A proline wedged between a glutamate and an isoleucine marks the long loop of our target, YunG from Pseudomonadota. The site takes in that loop, a strand carrying lysine, arginine and tryptophan, and a few helical residues. The binder is a nanobody.

Target sequence: MTQEAQTPAVSKTFATPIELYRALLRVWSGDTSSPTHAWSATNPAQNHCSVTALIVHDCFGGEILTTRTSGGTHFYNLIDGKRWDLTISQFAEPIPFDDTRSSREEAFADTSREKYEMLKSRLVRLC

Starting design: QVQLVESGGGMVQPGGSLRLSCAASGFTFSNYSMSWVRRAPGKGPEWVSTIHSPLDVTYYADSVKGRFTISRDNAKNTLYLQMNSLKPEDTALYYCARLNDRSLRRGDYDHWGQGTQVTVSS

Folding the sequences together gives this model.
Amino acid sequence: MTQEAQTPAVSKTFATPIELYRALLRVWSGDTSSPTHAWSATNPAQNHCSVTALIVHDCFGGEILTTRTSGGTHFYNLIDGKRWDLTISQFAEPIPFDDTRSSREEAFADTSREKYEMLKSRLVRLC
Amino acid sequence: QVQLVESGGGMVQPGGSLRLSCAASGFTFSNYSMSWVRRAPGKGPEWVSTIHSPLDVTYYADSVKGRFTISRDNAKNTLYLQMNSLKPEDTALYYCARLNDRSLRRGDYDHWGQGTQVTVSS
Repeated sequence: MTQEAQTPAVSKTFATPIELYRALLRVWSGDTSSPTHAWSATNPAQNHCSVTALIVHDCFGGEILTTRTSGGTHFYNLIDGKRWDLTISQFAEPIPFDDTRSSREEAFADTSREKYEMLKSRLVRLC
Repeated sequence: QVQLVESGGGMVQPGGSLRLSCAASGFTFSNYSMSWVRRAPGKGPEWVSTIHSPLDVTYYADSVKGRFTISRDNAKNTLYLQMNSLKPEDTALYYCARLNDRSLRRGDYDHWGQGTQVTVSS
């Protein structure tokens, strides 16, 4: 009975990171930001870098990367040797990219499994 | 072999508009973030605007926000700057610049065009 609530695999849903980005724009919310509710509809990527990097990693593999910003550690991805930062729009100014290797464990420490599962569930429902 | 060629400059009255173009060749244009940088007479370079690849997220200097719009057409390998409500202080030589793909920081440009002159005077 409760097994029906498990989030389906998102890894085969999107063909490109740009397709995923367009879907994320529709499902990012204050419920999924870190911290919770530190978010505005006029900045839809705000405070979603770690949870988003986890989902990009699910869909496309590669590496999770970090850089230091004035607001702390920023998470993004490396896919087939190319940098992909689906949450770059949250920043008012260009940021440096240190391309420091990170991990799923580090990204989960910056968000929560609950937010990650919620965001994945919303993405699957769009399909 | 990287080439960046600016065009579209000219003389315009205050309040007028101009559209600058930068034709890019010799590299995969869509993979690179691009900037406009200007140099006014007797002054050093001033960053104007950046468009980040591949999501085309845009950034502007405070002095041009709301008046200038950066854009690109990857199919034509061309970067644009739409300049509206021009002021005499916008008078400068405008350069198209390609950001170093390792840093994307302002000032980390690895290639420049020759510039196109914009003159705003009555």

Every structure here, and every gain, loss or tie, is estimated by computation rather than measured. Numbering runs sequentially along each chain, without an antibody scheme. Each trial makes substitutions in the template, the best binder so far, and the residues they touch belong to the target.

At the start, the binder's CDR1 reaches target Lys82. CDR2 spreads from target Tyr21 and Trp84 across Ile88 to the proline, Pro94, while CDR3 meets target Arg83, Glu93, Pro96 and Phe97.

Trial 1 makes Arg102→Tyr and Arg106→Lys in CDR3. Arg102 only grazes target Arg83, Phe97 and Asp99, whereas Arg106 forms a salt bridge with Glu93. The variant is about level by the score, and the template stays. Tyr102 hydrogen-bonds through its backbone to Arg83, but Lys106 has no steady partner. Elsewhere, binder Leu55 gains contact with target Trp84, and binder Tyr59 loses its bond to the Phe91 backbone. These changes may cancel.

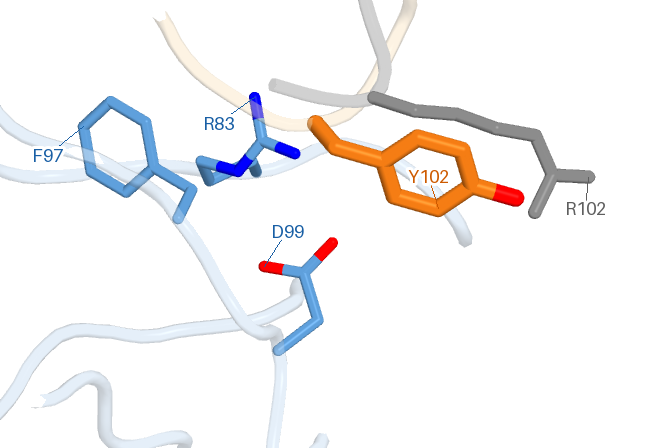
Arg102→Tyr, with the old side chain gray, the new one orange, and target Arg83, Phe97 and Asp99 blue. These views use one predicted model apiece and draw its polar contacts as dashes; only those that persist from model to model count as bonds in the text.

Trial 2 pairs Pro54→Ile in CDR2 with Ser103→Thr in CDR3. Pro54 rests against target Trp84, and Ser103 brushes Pro96 and Phe97. By the score, the pair is inferior. The variant cannot be placed reliably on the target, so its contacts are unknown. Proline restricts the backbone and sits well against aromatic rings, and losing either property could matter.

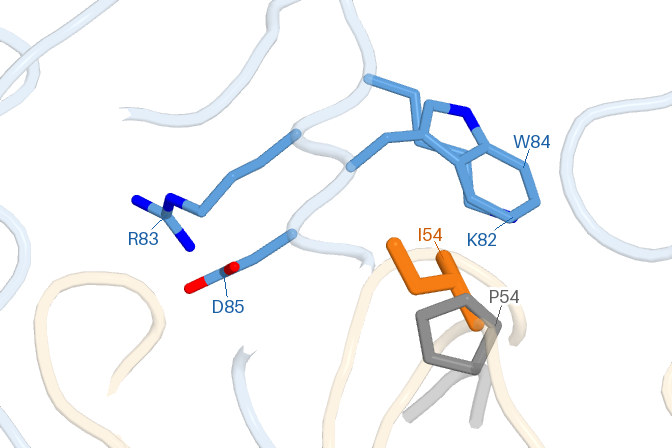
Pro54→Ile beside target Lys82, Arg83, Trp84 and Asp85.

In trial 3, His52→Phe replaces a CDR2 ring lying against target Pro94, and Arg102→Glu reverses a charge at the fringe of Arg83, Phe97 and Asp99. The result is inferior to the template. No dependable arrangement of the complex emerges. Phenylalanine lacks histidine's polar nitrogens, and glutamate might be repelled by Asp99, but the two effects cannot be separated.

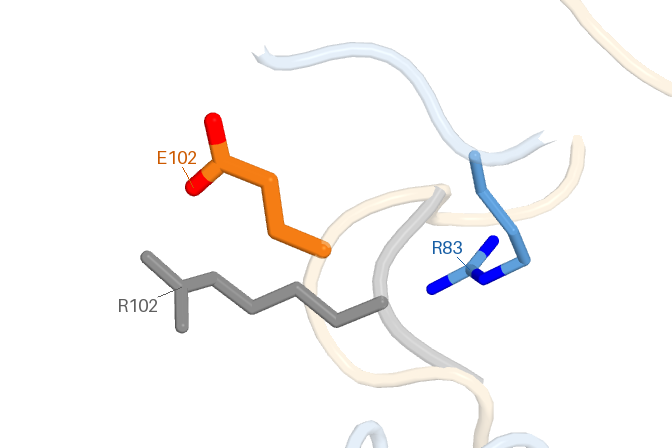
Arg102→Glu in a superimposed view with target Arg83.

Trial 4 combines Pro54→Ile with Val57→Ser, both in CDR2. The proline meets target Trp84, and the valine covers the helical residues Ile88 and Ser89. This variant scores as inferior, and its position on the target is uncertain. Serine offers Ile88 less nonpolar surface, though the proline substitution could also account for the loss.

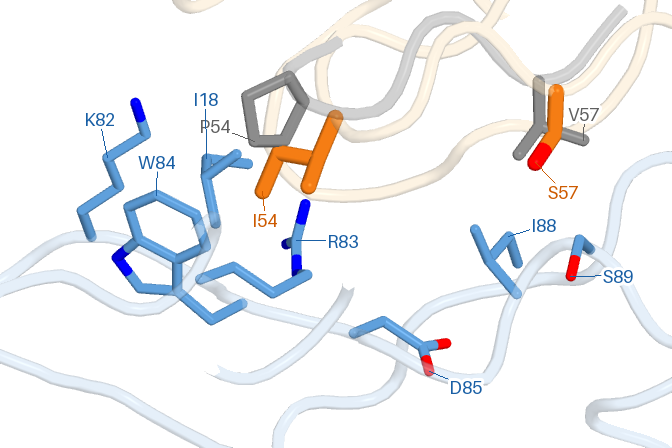
Pro54→Ile and Val57→Ser with target residues including Trp84, Ile88 and Ser89.

Trial 5 introduces Asn31→Asp in CDR1 and Leu104→His in CDR3. Asn31 hydrogen-bonds to target Lys82, and Leu104 leans on Phe97. The combination is superior by the score and becomes the template. Asp31 now forms a salt bridge with Lys82, while His104 keeps the Phe97 contact and adds a hydrogen bond to Arg83. Binder Tyr59 loses its bond to the target's Phe91 backbone. Better polar pairing with the basic strand probably helps, although neither substitution can take the credit alone.

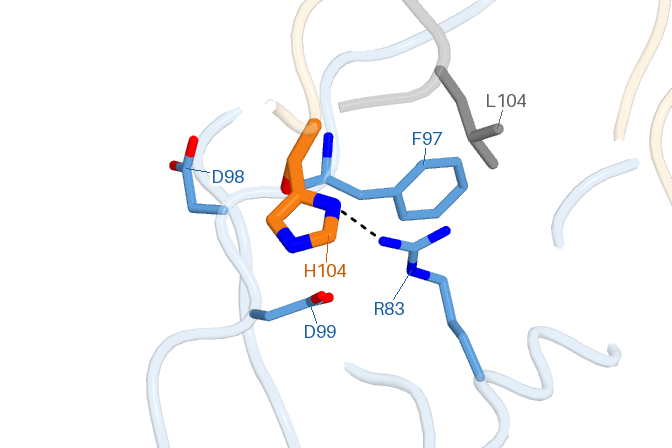
Leu104→His in a superimposed view with target Arg83, Phe97, Asp98 and Asp99.

Trial 6 makes Pro54→Asn, next to target Trp84, and His104→Ser, where the histidine engages Arg83 and Phe97. The score rates the variant inferior. With no trustworthy model of the complex, we can only suggest that removing two rings costs packing or loop rigidity.

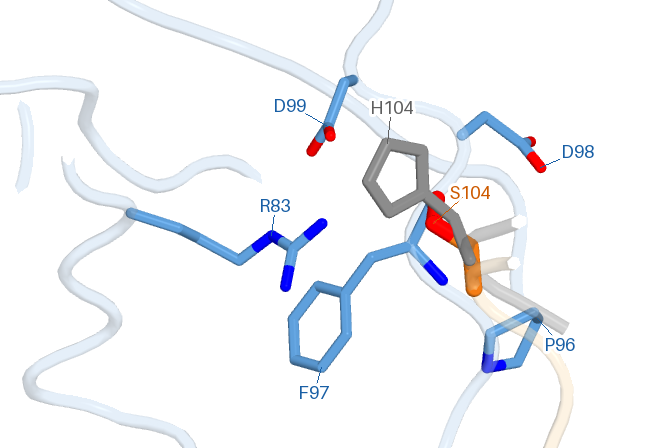
His104→Ser near target Arg83 and the loop from Pro96 to Asp99.

Trial 7 is a single substitution, Val57→Asn, at the position covering target Ile88 and Ser89. It is far inferior by the score, and the binder has no well-defined placement. Asparagine is close to valine in size, so polarity is a likely cause: an amide pressed against isoleucine gives up water without gaining a hydrogen bond from that side chain.

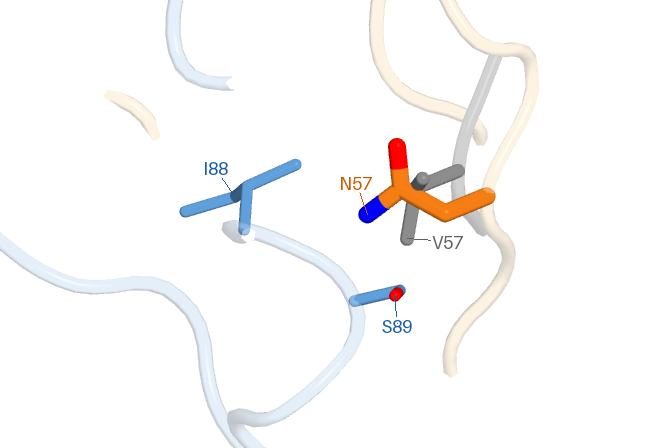
Val57→Asn facing target Ile88 and Ser89.

In trial 8, Asp31→Tyr replaces the salt-bridge partner of target Lys82. The variant is inferior by a wide margin. Its contacts cannot be assigned with confidence, but exchanging a small anion for a bulky neutral ring plausibly sacrifices the attraction to the lysine.

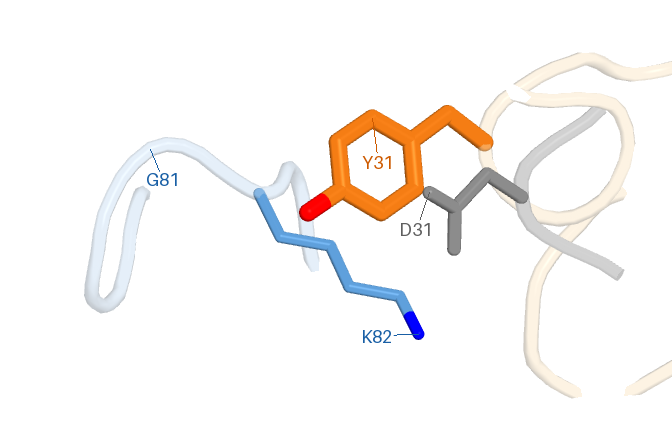
Asp31→Tyr beside target Gly81 and Lys82.

Trial 9 joins Pro54→Ala to Arg105→Tyr. Pro54 lies on target Trp84, while Arg105 in CDR3 only skims Pro96, Phe97 and Asp98 in this template. The outcome is inferior by the score, with no convincing placement. Isoleucine, asparagine and alanine at position 54 have all accompanied losses, which suggests a role for proline, though each came with a second substitution.

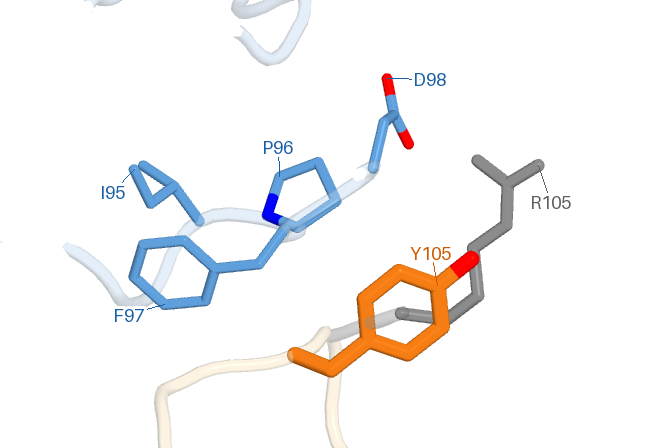
Arg105→Tyr in a superimposed view with target Ile95, Pro96, Phe97 and Asp98.

Trial 10 makes Thr50→Tyr at a CDR2 position with no consistent target contact. This proves superior by the score and is carried forward. Tyr50 reaches target Pro94, and binder His52 gains contact with target Phe97. The longer side chain seems to fill unused space, offering an aromatic surface of the kind proline rings favor.

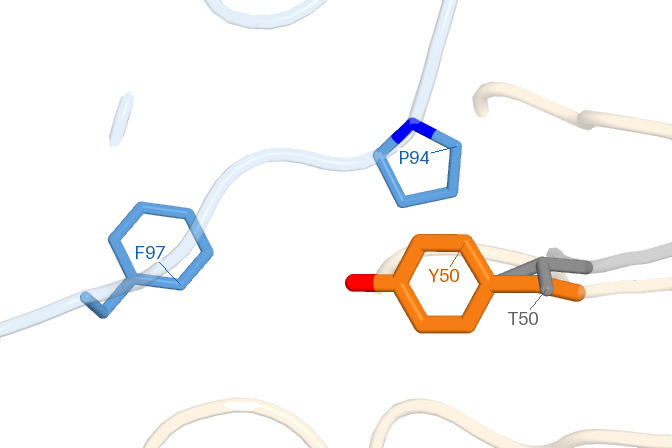
Thr50→Tyr with target Pro94 and Phe97.

Trial 11 brings Tyr59→Trp in CDR2 and Gly107→Leu in CDR3. In this template, Tyr59 hydrogen-bonds to the backbone of target Ile88 and Phe91 and lies along Ala92, Glu93 and Pro94. Gly107 has no stable contact. By the score the variant is far superior, and both substitutions enter the template.

Trp59 keeps the Phe91 bond and the loop contacts, and now lies against Ile88 instead of bonding to it. Leu107 joins the side chains around Pro94. Binder His104 gains a bond to the target's Phe97 backbone and contact with Asp98, and binder Arg106 reaches target Ile95. Together, the two larger side chains probably enclose the loop more fully.

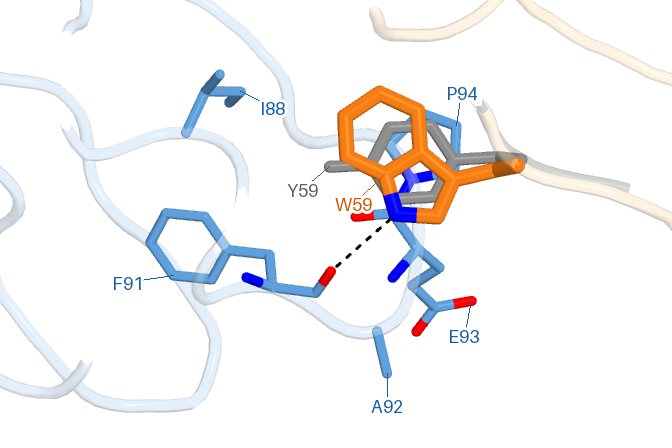
Tyr59→Trp with target Ile88, Phe91, Ala92, Glu93 and Pro94.

Trial 12 applies Val57→Glu to the valine over target Ile88 and Ser89. The substitution is inferior by the score. Glu57 retains both contacts and even adds a hydrogen bond to target Tyr21. The cost of partly burying a charge presumably exceeds what that bond returns.

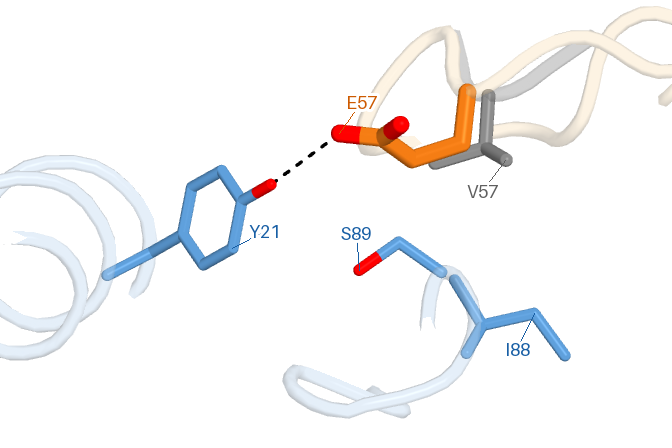
Val57→Glu among target Tyr21, Ile88 and Ser89.

In trial 13, Asp31→Ile puts a hydrocarbon where a carboxylate pairs with target Lys82. The score marks it inferior. Ile31 hardly reaches the lysine, and the salt bridge is gone. As with tyrosine here, the missing charge is the simplest explanation.

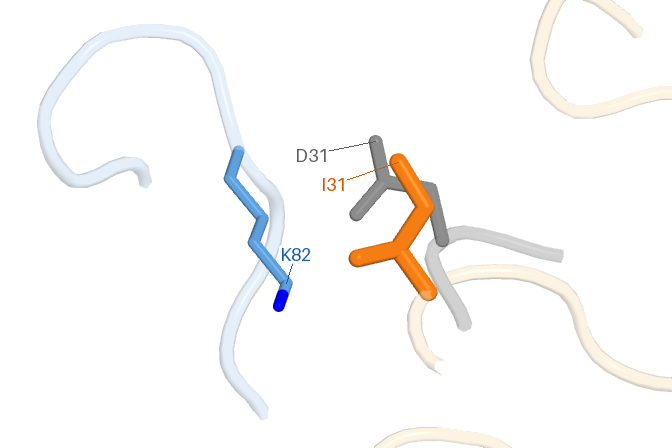
Asp31→Ile opposite target Lys82.

Trial 14 makes Ser103→Phe and Arg106→Met. Ser103 lightly touches target Phe97, while Arg106 pairs with Glu93 and runs along Pro94, Ile95 and Pro96. Against the template, the pair is inferior. Met106 preserves the packing without the salt bridge, and Phe103 finds no lasting partner. Either the lost charge pair or an unused hydrophobic ring could be responsible.

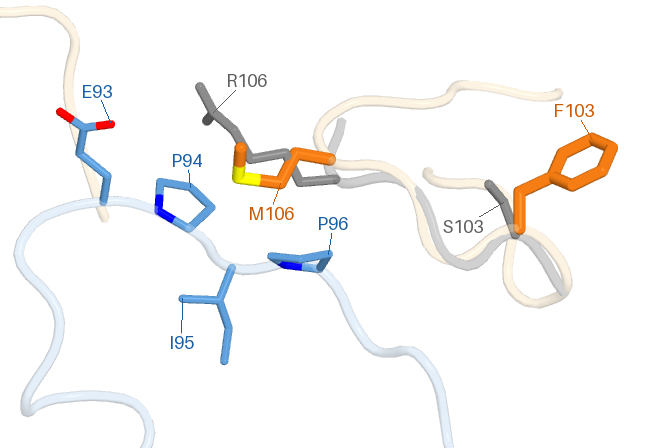
Arg106→Met and Ser103→Phe with target Glu93, Pro94, Ile95 and Pro96.

Trial 15 introduces two acids, Tyr50→Glu and Arg106→Glu. Both original residues contact target Pro94, and the arginine also meets Ile95 and Pro96 and bridges to Glu93. This design is far inferior by the score, and no reliable complex is predicted. It probably suffers from losing a ring beside Pro94, from bringing negative charge toward Glu93, or from both.

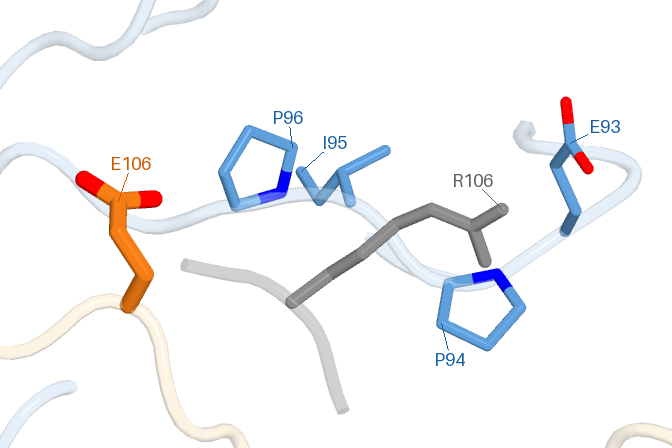
Arg106→Glu in a superimposed view with target Glu93 through Pro96.

Trial 16 combines Asp101→Glu and Arg106→Val in CDR3. Asp101 makes only marginal contact with target Arg83 in this template, and Arg106 holds its Glu93 salt bridge and loop contacts. The variant is superior by the score and takes over as template. Glu101 forms both a salt bridge and a backbone hydrogen bond with Arg83, likely helped by its extra methylene. Val106 still lies against Pro94, Ile95 and Pro96. The Glu93 bridge is thus dispensable in this combination, though we cannot tell whether valine itself helps.

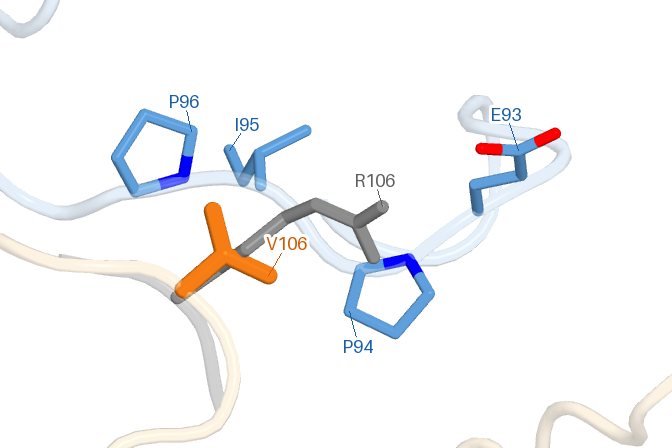
Arg106→Val alongside target Glu93, Pro94, Ile95 and Pro96.

Trial 17 makes Asp31→Phe, at the salt bridge to target Lys82, and Val57→Trp, at the contact with Ile88 and Ser89. These aromatics are inferior by the score. Phe31 rests on Lys82 and bonds to it through the binder backbone, while Trp57 touches Ser89 but no longer Ile88. The added bulk apparently does not make up for the lost charge pair and nonpolar contact.

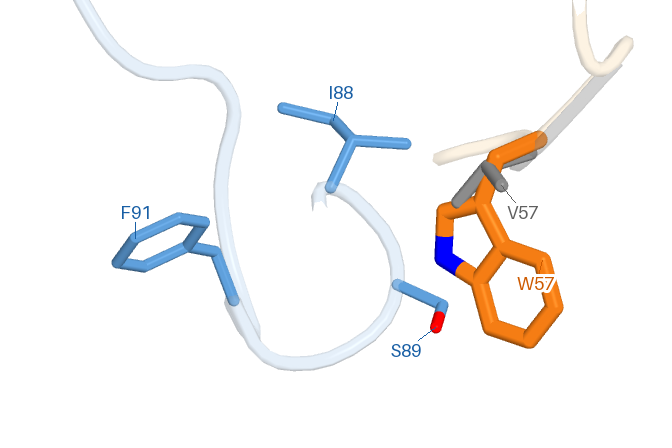
Val57→Trp near target Ile88, Ser89 and Phe91.

In trial 18, His104→Asp replaces a residue that bonds to the target's Phe97 backbone and touches Asp98. The score is essentially unchanged, so the template keeps histidine. Asp104 still contacts Asp98, but loses the hydrogen bond and brings like charges together. The contacts do not explain why this is tolerated.

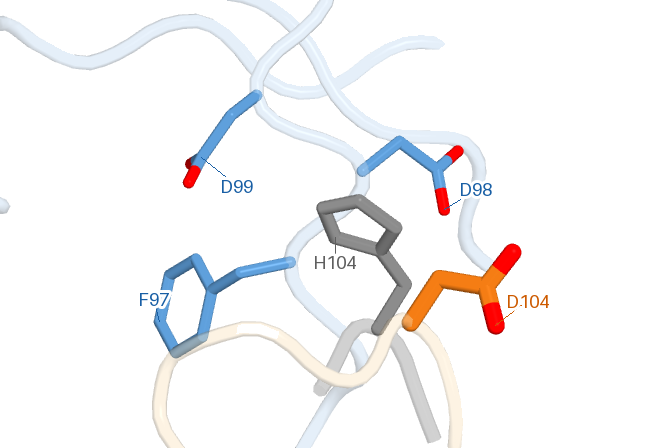
His104→Asp beside target Phe97, Asp98 and Asp99.

The best design overall is the template from trial 16, far superior to the start by the score and with a confidently predicted interface. It carries Asn31→Asp, Thr50→Tyr, Tyr59→Trp, Asp101→Glu, Leu104→His, Arg106→Val and Gly107→Leu.

Final design: QVQLVESGGGMVQPGGSLRLSCAASGFTFSDYSMSWVRRAPGKGPEWVSYIHSPLDVTWYADSVKGRFTISRDNAKNTLYLQMNSLKPEDTALYYCARLNERSHRVLDYDHWGQGTQVTVSS

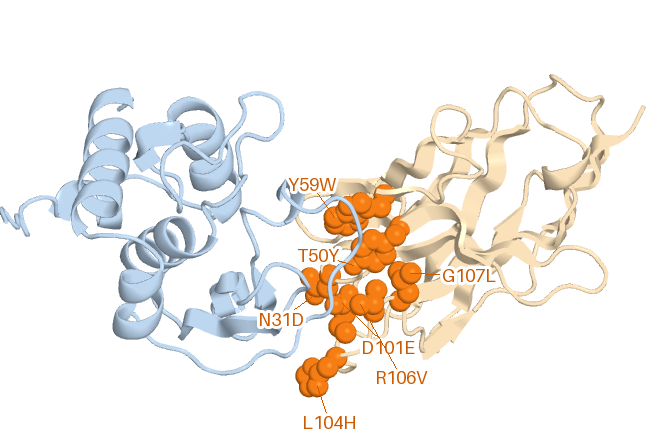
The whole final complex, with the target pale blue, the binder pale orange, and side chains that differ from the start as orange spheres.

The predictions favor a binder that surrounds target Pro94 with aromatic and aliphatic side chains, here Tyr50, Trp59, Val106, Leu107 and framework Trp47. Binder Trp59 also bonds to the target backbone at Phe91 and Ala92, and binder His52 touches target Ile88 and Phe97. Along the basic strand they favor acids, with binder Asp31 facing target Lys82 and binder Glu101 facing target Arg83. The remaining CDR2 contacts are compact and nonpolar: Pro54 on target Lys82 and Trp84, Leu55 on target Tyr21 and Leu86, and Val57 on target Ile88 and Ser89. Binder position 104 is more permissive, accepting histidine or aspartate.

The predictions disfavor hydrophobic or aromatic replacements for binder Asp31 and polar or charged replacements for Val57. On the weaker evidence of paired substitutions, they also argue against replacing Pro54, putting a large ring at position 57, or placing acids at both 50 and 106, beside the target's Glu93 and Pro94.